# A nanobody against an FMN-binding domain-containing protein

The target is an FMN-binding domain-containing protein from the FCB group of bacteria: MTLALAVLLLTAQNPAAPPAKLVASIARLFGPGTRVDTLRVDTASVLRVSRADSLLGFAAVGNVLGKDQPITFLVAIDPADRLKDVDILVYREPYGGEVAYEPWRRQFRGKSAGDSLRVGKEIRSISGATISVHAVTRGVRRMLSDLTAWHQSGAIR

The starting binder is a nanobody: EVQLVESGGGLVRAGGSLRLSCAASLRTSRDTRIMMGWFRQDPGKEREFVAAISLSSGKTSYPDSVKGRFTISKDNARNAVYLQMNNLKPEDTAVYYCAVVLADLSKQRFYFYWGQGTQVTVSS

A model of the two together, with the target as the first chain:
Amino acid sequence: MTLALAVLLLTAQNPAAPPAKLVASIARLFGPGTRVDTLRVDTASVLRVSRADSLLGFAAVGNVLGKDQPITFLVAIDPADRLKDVDILVYREPYGGEVAYEPWRRQFRGKSAGDSLRVGKEIRSISGATISVHAVTRGVRRMLSDLTAWHQSGAIR
Amino acid sequence: EVQLVESGGGLVRAGGSLRLSCAASLRTSRDTRIMMGWFRQDPGKEREFVAAISLSSGKTSYPDSVKGRFTISKDNARNAVYLQMNNLKPEDTAVYYCAVVLADLSKQRFYFYWGQGTQVTVSS
């Protein structure tokens, strides 16, 4: 069994992120020397990231519908339930891919479930990418809320 | 314990070639799957995925920015991977990090490590 297939089985995503992109995203966000454990909550998979038995945070992969195709993205939070980053793992349309650019994504860093996370308030839109901007922002908001609630209730820890 | 040793970086003119090497000191079980690869980073920018290869299957992965120009290969006997970089451009200038991912399916867990990096500089 290849590492690619192993990562896919551990994350249980639909549509699945390419394993190399998922691993690259986790590595970029949390750094080296980390352990990643896969947790199951209801039908979702949550990645618990730690180093030397110290929690670094959690990450999860989600999908939202853009114009016509799913956008596959990752949300990562720190132990205090603040967004570390958002990453676009797969973008499947000819337009709107600017949501993957770091200057737009950095607007999410440090936000928590208590923030509005709305386009036109905390999150600026991108000309020519409005549908994707709204879709990703909505998806990030939902996933941040879920991760926060799971962490605070002890369903993940 | 995982030790990664990179080599082969240096200064090269645009259009030129370099070959990076990485040897890994690994102790793993038969239930552990191994992927090795390369990332790169400019100061002040995000670390970028460059290439990966599964040591068991030989399957490779590349982003569009390097497809057709970079080739990753492996030597399982030495737990080593190589990155052949052709037609280098100034935007390929970065520190290149060897990386390894160990997946333990029995524990639903994986580990990620990378080395200290090797500088590649492409002059125009």

Residues are numbered sequentially along each chain, rather than by an antibody scheme. All structures and binding outcomes here are computational estimates, and none has been measured.

The site combines a target helix carrying A20, V23, A24, A27 and R28 with a neighboring strand that begins at G33. The binder's framework residues F39, F49 and W114 rest on the helix, and its E46 forms salt bridges with target arginines. Its third binding loop, CDR3, runs alongside the strand, held by backbone hydrogen bonds from Q108, F110 and F112. CDR1 and CDR2 lie near the target's N-terminus.

Each candidate is made from, and compared with, the baseline, meaning the best design so far.

## The loops near the target's N-terminus

The first candidate is R33K+S57Y. In CDR1, R33 rests against target L3, while S57 in CDR2 only grazes target T2. The candidate scores level with the baseline, which stays in place. K33 keeps the contact with target L3, Y57 lies against target M1 and T2, and binder F110 reaches target L10. Extra contact with this end of the target brings no evident reward.

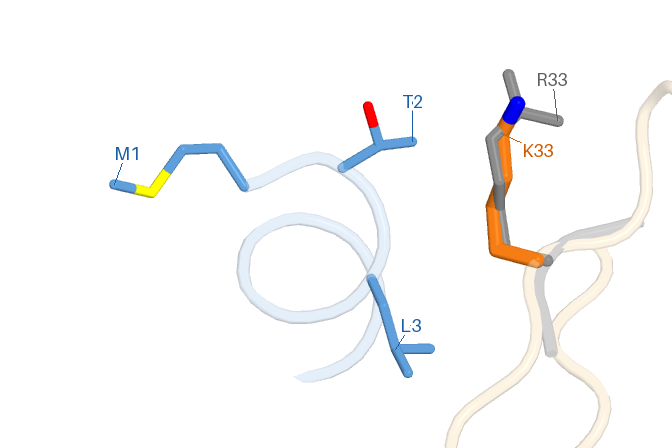
R33K beside target M1, T2 and L3, with the old side chain in gray, the new one in orange and target residues in blue. Each close-up shows one of several predicted models, with close polar atoms joined by dashes; the text goes by what most predictions agree on, which may be fewer bonds.

R33H+Y111R replaces the same arginine along with CDR3's Y111, which leans on target R35. The predicted effect is negative. H33 hardly reaches target L3, and the binder shifts, losing the salt bridge from its E46 to target R109 and the backbone bond from its F112 to target G33. R111 still lies against target R35, so repulsion between positive charges is a plausible cause, although H33 may contribute.

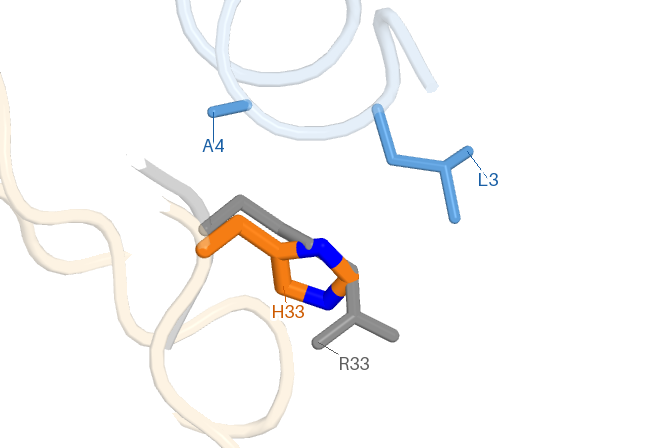
R33H near target L3 and A4, with the old binder superimposed on the new pose.

S54Y enlarges a CDR2 serine that just brushes target L3. It scores above the baseline and is carried forward. The pose changes, leaving Y54 in light contact with target P19 and A20 at the start of the helix. So little contact does not explain the gain, which may come from the repositioning.

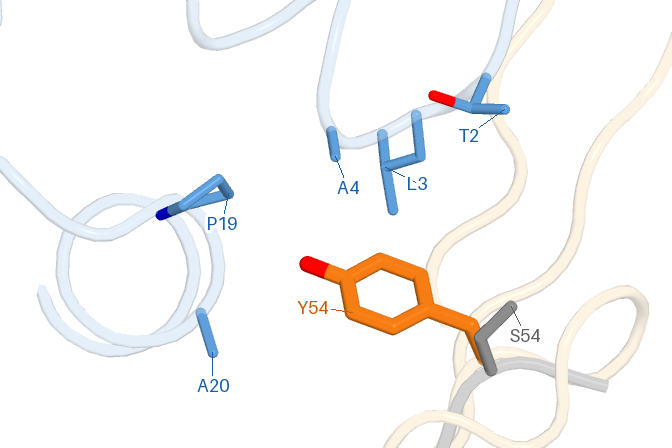
S54Y with target T2, L3, A4, P19 and A20.

A103L+L105S alters two CDR3 residues: A103 has no consistent partner, and L105 now touches target T2. The calculation has no real preference, so neither substitution is kept. Neither L103 nor S105 settles against the target, suggesting that the leucine's N-terminal contact is dispensable.

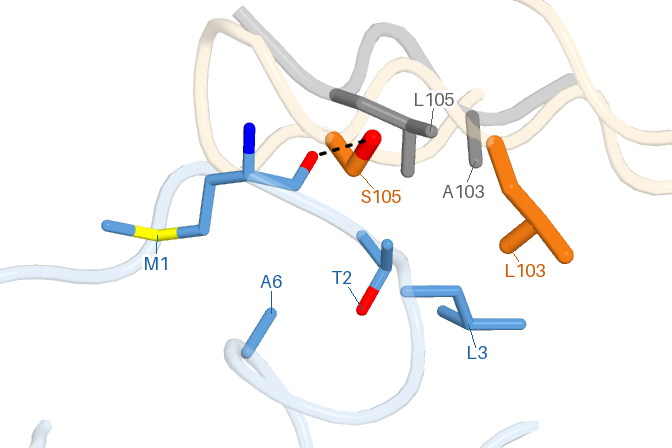
A103L+L105S with target M1, T2, L3 and A6.

## CDR3 beside target R35

F110M+Y111D changes adjacent aromatic residues. Binder F110 meets target V36 through both packing and a backbone bond, while Y111 rests on target R35. The pair is favored by the calculation and joins S54Y in the baseline.

M110 preserves both interactions with target V36 and also reaches target P18, while D111 forms a salt bridge with target R35. As the pose adjusts, binder F39 gains target A27, Y54 gains target P18, and F112 trades packing against target G31 and T34 for V23. Charge complementarity is a likely contributor, since the candidate with arginine at 111 is disfavored, but neither substitution is tested alone.

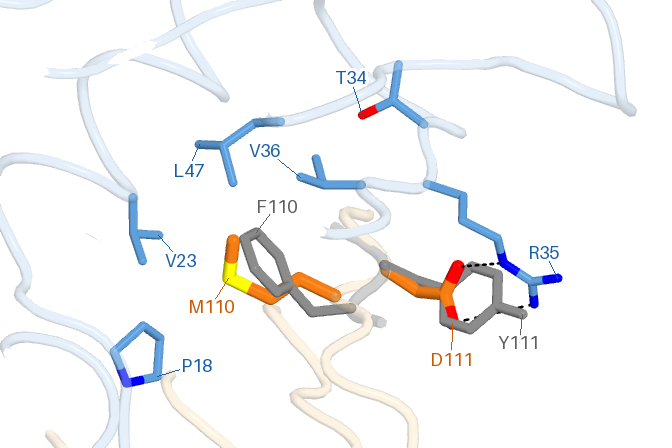
F110M+Y111D with target P18, V23, T34, R35, V36 and L47.

In S61M+R109D, the CDR2 serine being replaced skims target A20. The CDR3 arginine forms a salt bridge with target D37 and lies against target R35 despite their shared charge. This candidate scores far below the baseline. No reliable pose emerges, so its contacts cannot be read. Aspartate at 109 would plausibly turn attraction to target D37 into repulsion, though a bulkier residue at 61 could also interfere.

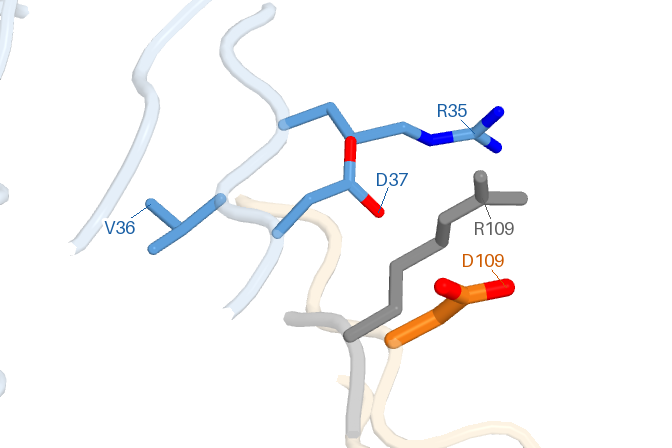
R109D near target R35, V36 and D37, with the variant placed on the earlier design's pose.

## The loops around the start of the helix

R33L puts a hydrophobic side chain in CDR1, where the arginine now makes only glancing contact with target A17. The predicted effect is strongly negative. L33 finds no stable partner. Binder M110 gains target L10, but Y54 loses its packing against target P18 and Q108 loses a hydrogen bond to target T38.

These modest changes hardly account for so large a drop. Because lysine is tolerated in the first candidate, a long, positive side chain at 33 may support the loop's shape or the overall charge balance.

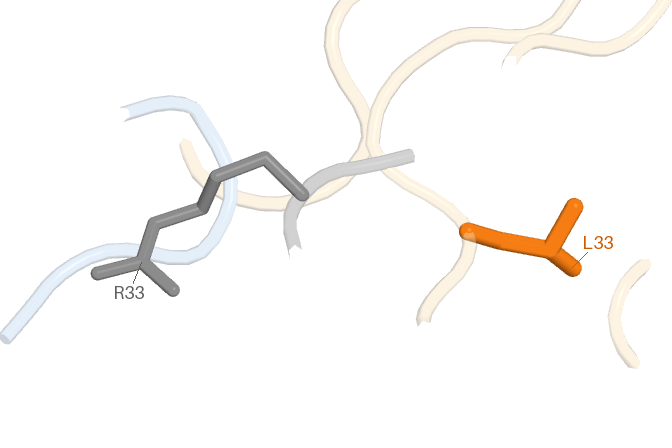
R33L with the old binder superimposed on the new pose and no target residue near enough to draw.

M35P replaces a CDR1 methionine that nestles against target A20 and V23. The calculation disfavors it. P35 makes no lasting contact, and in the shifted pose binder F39 and R47 engage target R28, while Y54 moves from target A17 and P18 to A20. The likely cost is lost hydrophobic cover on the helix, perhaps compounded by proline's restriction of the backbone.

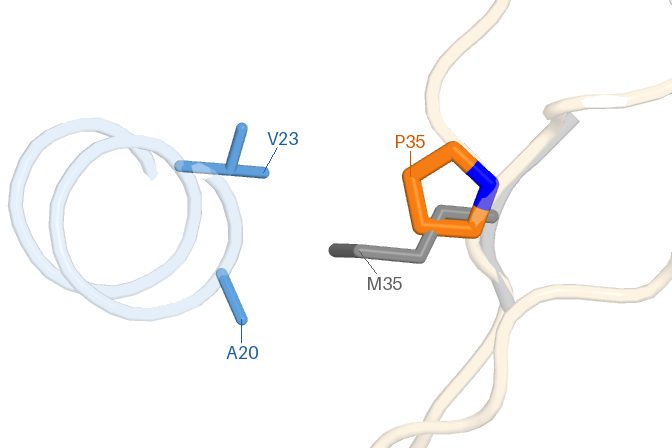
M35P beside target A20 and V23.

S57D+L105K introduces two charges. Binder S57 is at the edge of contact with target N14, and L105 by now has no regular partner. The predicted effect is neutral, and the baseline stands. K105 reaches target P15, D57 stays clear of the target, and binder Y54 and Q108 each lose an interaction, with target P18 and T38 respectively. Both substituted positions again appear tolerant.

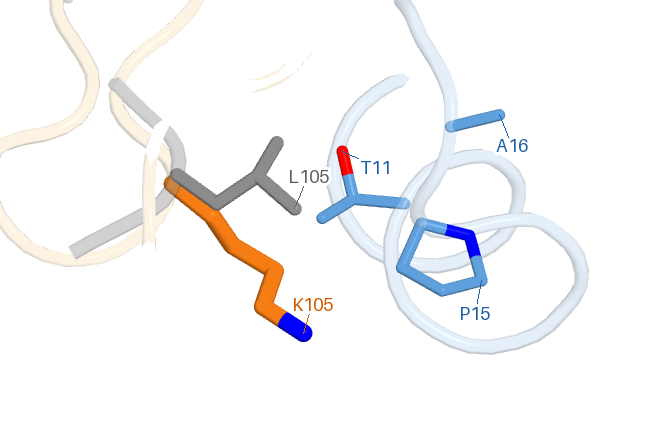
L105K with target T11, P15 and A16.

Y54G removes the CDR2 tyrosine, which currently lies against target A17 and P18 and hydrogen-bonds to the backbone of P18 and A20. The candidate scores about the same as the baseline, so Y54 stays. G54 has no persistent contact, implying that those interactions matter less than they appear to. The earlier benefit of tyrosine may depend on a context that F110M+Y111D has since changed, or glycine may offer another way to accommodate the loop.

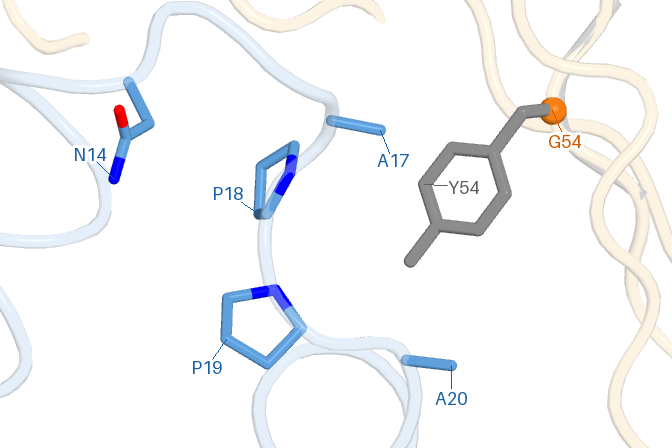
Y54G with target N14, A17, P18, P19 and A20.

## Along the strand and across to target V23

A103M+Q108E returns to CDR3. A103 only grazes target P18, while Q108 makes backbone hydrogen bonds with target T38. The predicted effect is positive, and both substitutions enter the baseline.

M103 now meets target V23, and E108 keeps the backbone bonds while adding a salt bridge to target R40. Binder F39 and R47 also engage target R28, although Y54 slips off target P18. Better hydrophobic cover and better charge pairing are both reasonable explanations, and this candidate cannot separate them.

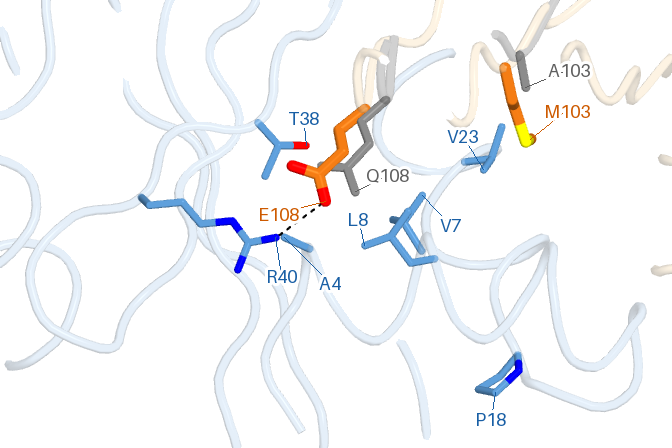
A103M+Q108E with target residues including P18, V23, T38 and R40.

R33Y+M110P changes an arginine that now has no stable target contact and the methionine that pairs with target V36. It is heavily disfavored by the calculation, and no pose can be assigned with confidence. Proline lacks the backbone NH used in strand pairing, so it could disrupt the alignment of CDR3. Yet R33L shows that replacing the arginine can be very costly by itself, so either substitution could be responsible.

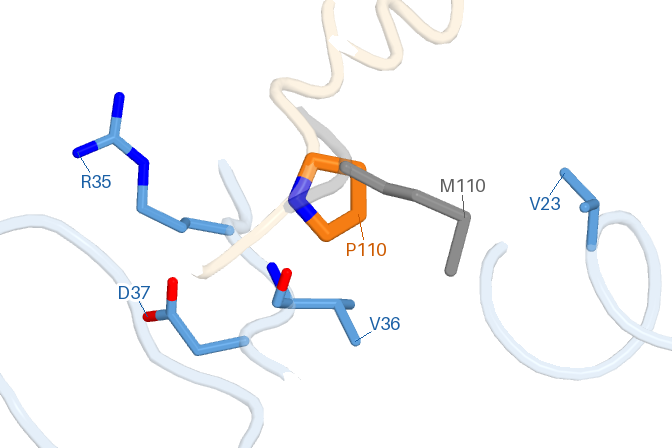
M110P near target V23, R35, V36 and D37, with the variant placed on the earlier design's pose.

M35L+E108R exchanges the methionine touching target A20 and V23 and reverses the charge of the glutamate paired with target T38 and R40. The candidate scores on a par with the baseline and is not adopted. L35 still covers target V23. R108 keeps the backbone bonds and touches target T11, while sitting near the like charge of target R40. Unless the substitutions offset each other, the salt bridge at 108 seems to be optional.

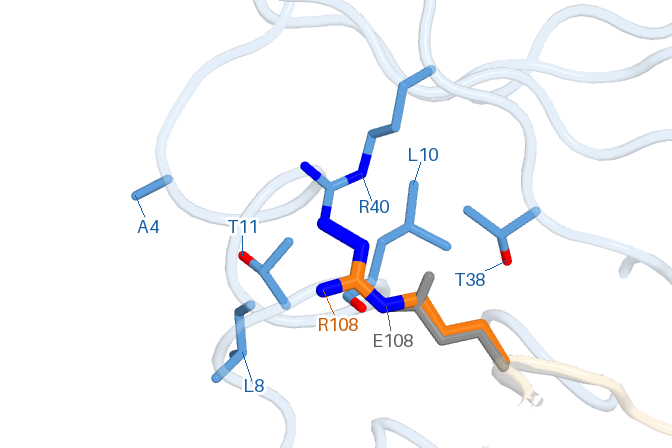
E108R with target A4, L8, L10, T11, T38 and R40.

S106A removes a hydroxyl from a CDR3 residue with no regular target partner. The calculation is essentially indifferent, and serine is retained. A106 also stays out of contact, which probably explains why so little changes.

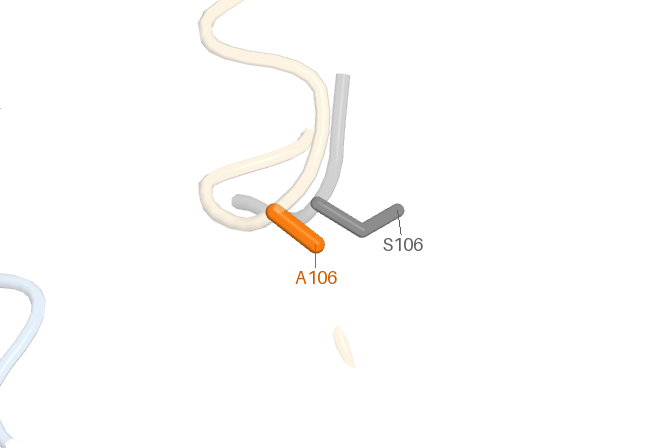
S106A, with no target residue within drawing distance.

Y54S+E108V restores the original serine in place of a tyrosine that now brushes target P19, A20 and V23, and replaces the glutamate bonded to target T38 and R40. It scores below the baseline. S54 has no steady contact. V108 keeps the backbone bonds and rests on target T38, but the salt bridge disappears, and binder M103 leaves target V23. Since glycine at 54 and arginine at 108 are tolerated, that lost packing is a plausible cause, though a specific cost of serine or valine remains possible.

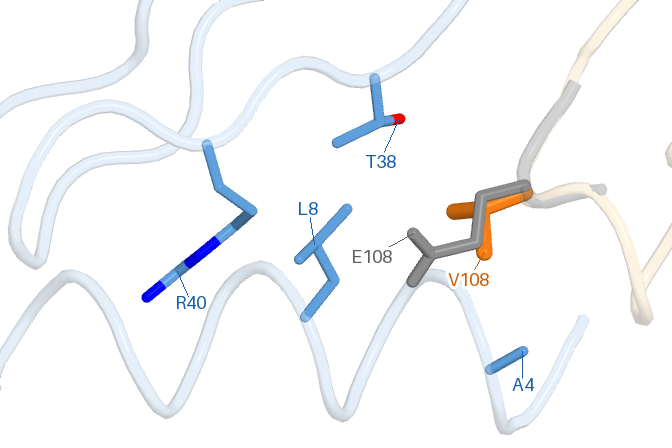
E108V with target A4, L8, T38 and R40.

## The interface as a whole

The best design carries S54Y+A103M+Q108E+F110M+Y111D. It scores far above the starting nanobody, and its interface is predicted with confidence.

Its sequence is: EVQLVESGGGLVRAGGSLRLSCAASLRTSRDTRIMMGWFRQDPGKEREFVAAIYLSSGKTSYPDSVKGRFTISKDNARNAVYLQMNNLKPEDTAVYYCAVVLMDLSKERMDFYWGQGTQVTVSS

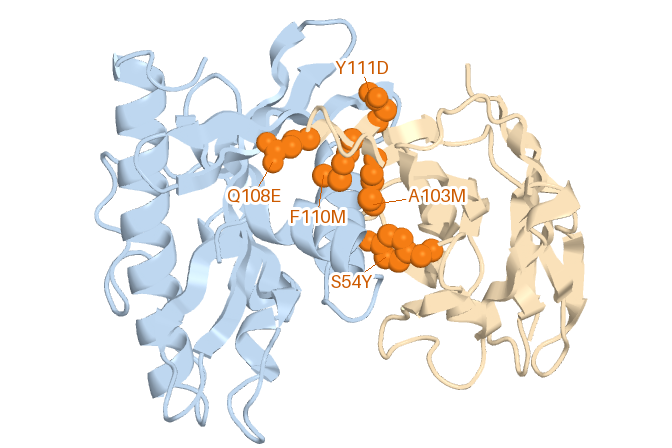
The final complex, with the target in pale blue, the binder in pale orange and side chains that differ from the start as orange spheres.

The predictions favor a binder whose CDR3 backbone pairs with the target strand, with positions 108, 110 and 112 bonding to target T38, V36 and G33/T34. Along that stretch they favor arginine at 109 for target D37, aspartate at 111 for target R35, and a hydrophobic residue such as methionine at 110. Position 108 accepts long, polar side chains of either charge.

On the helix, the favored design covers target V23 with the hydrophobic M35, V101, M103 and F112. Its framework aromatics F39, F49 and W114 cover target A24 and A27, while its E46 and R47 engage target R28, although these framework positions are never varied. Binder positions 57, 105 and 106 appear permissive, and the value of Y54 seems to depend on context.

The predictions argue for keeping a long, positive side chain at binder position 33, despite its sparse contacts, and for avoiding proline at 35. With less certainty, because the evidence comes from paired substitutions, they also argue against proline at 110, an acidic residue at 109 and a basic one at 111.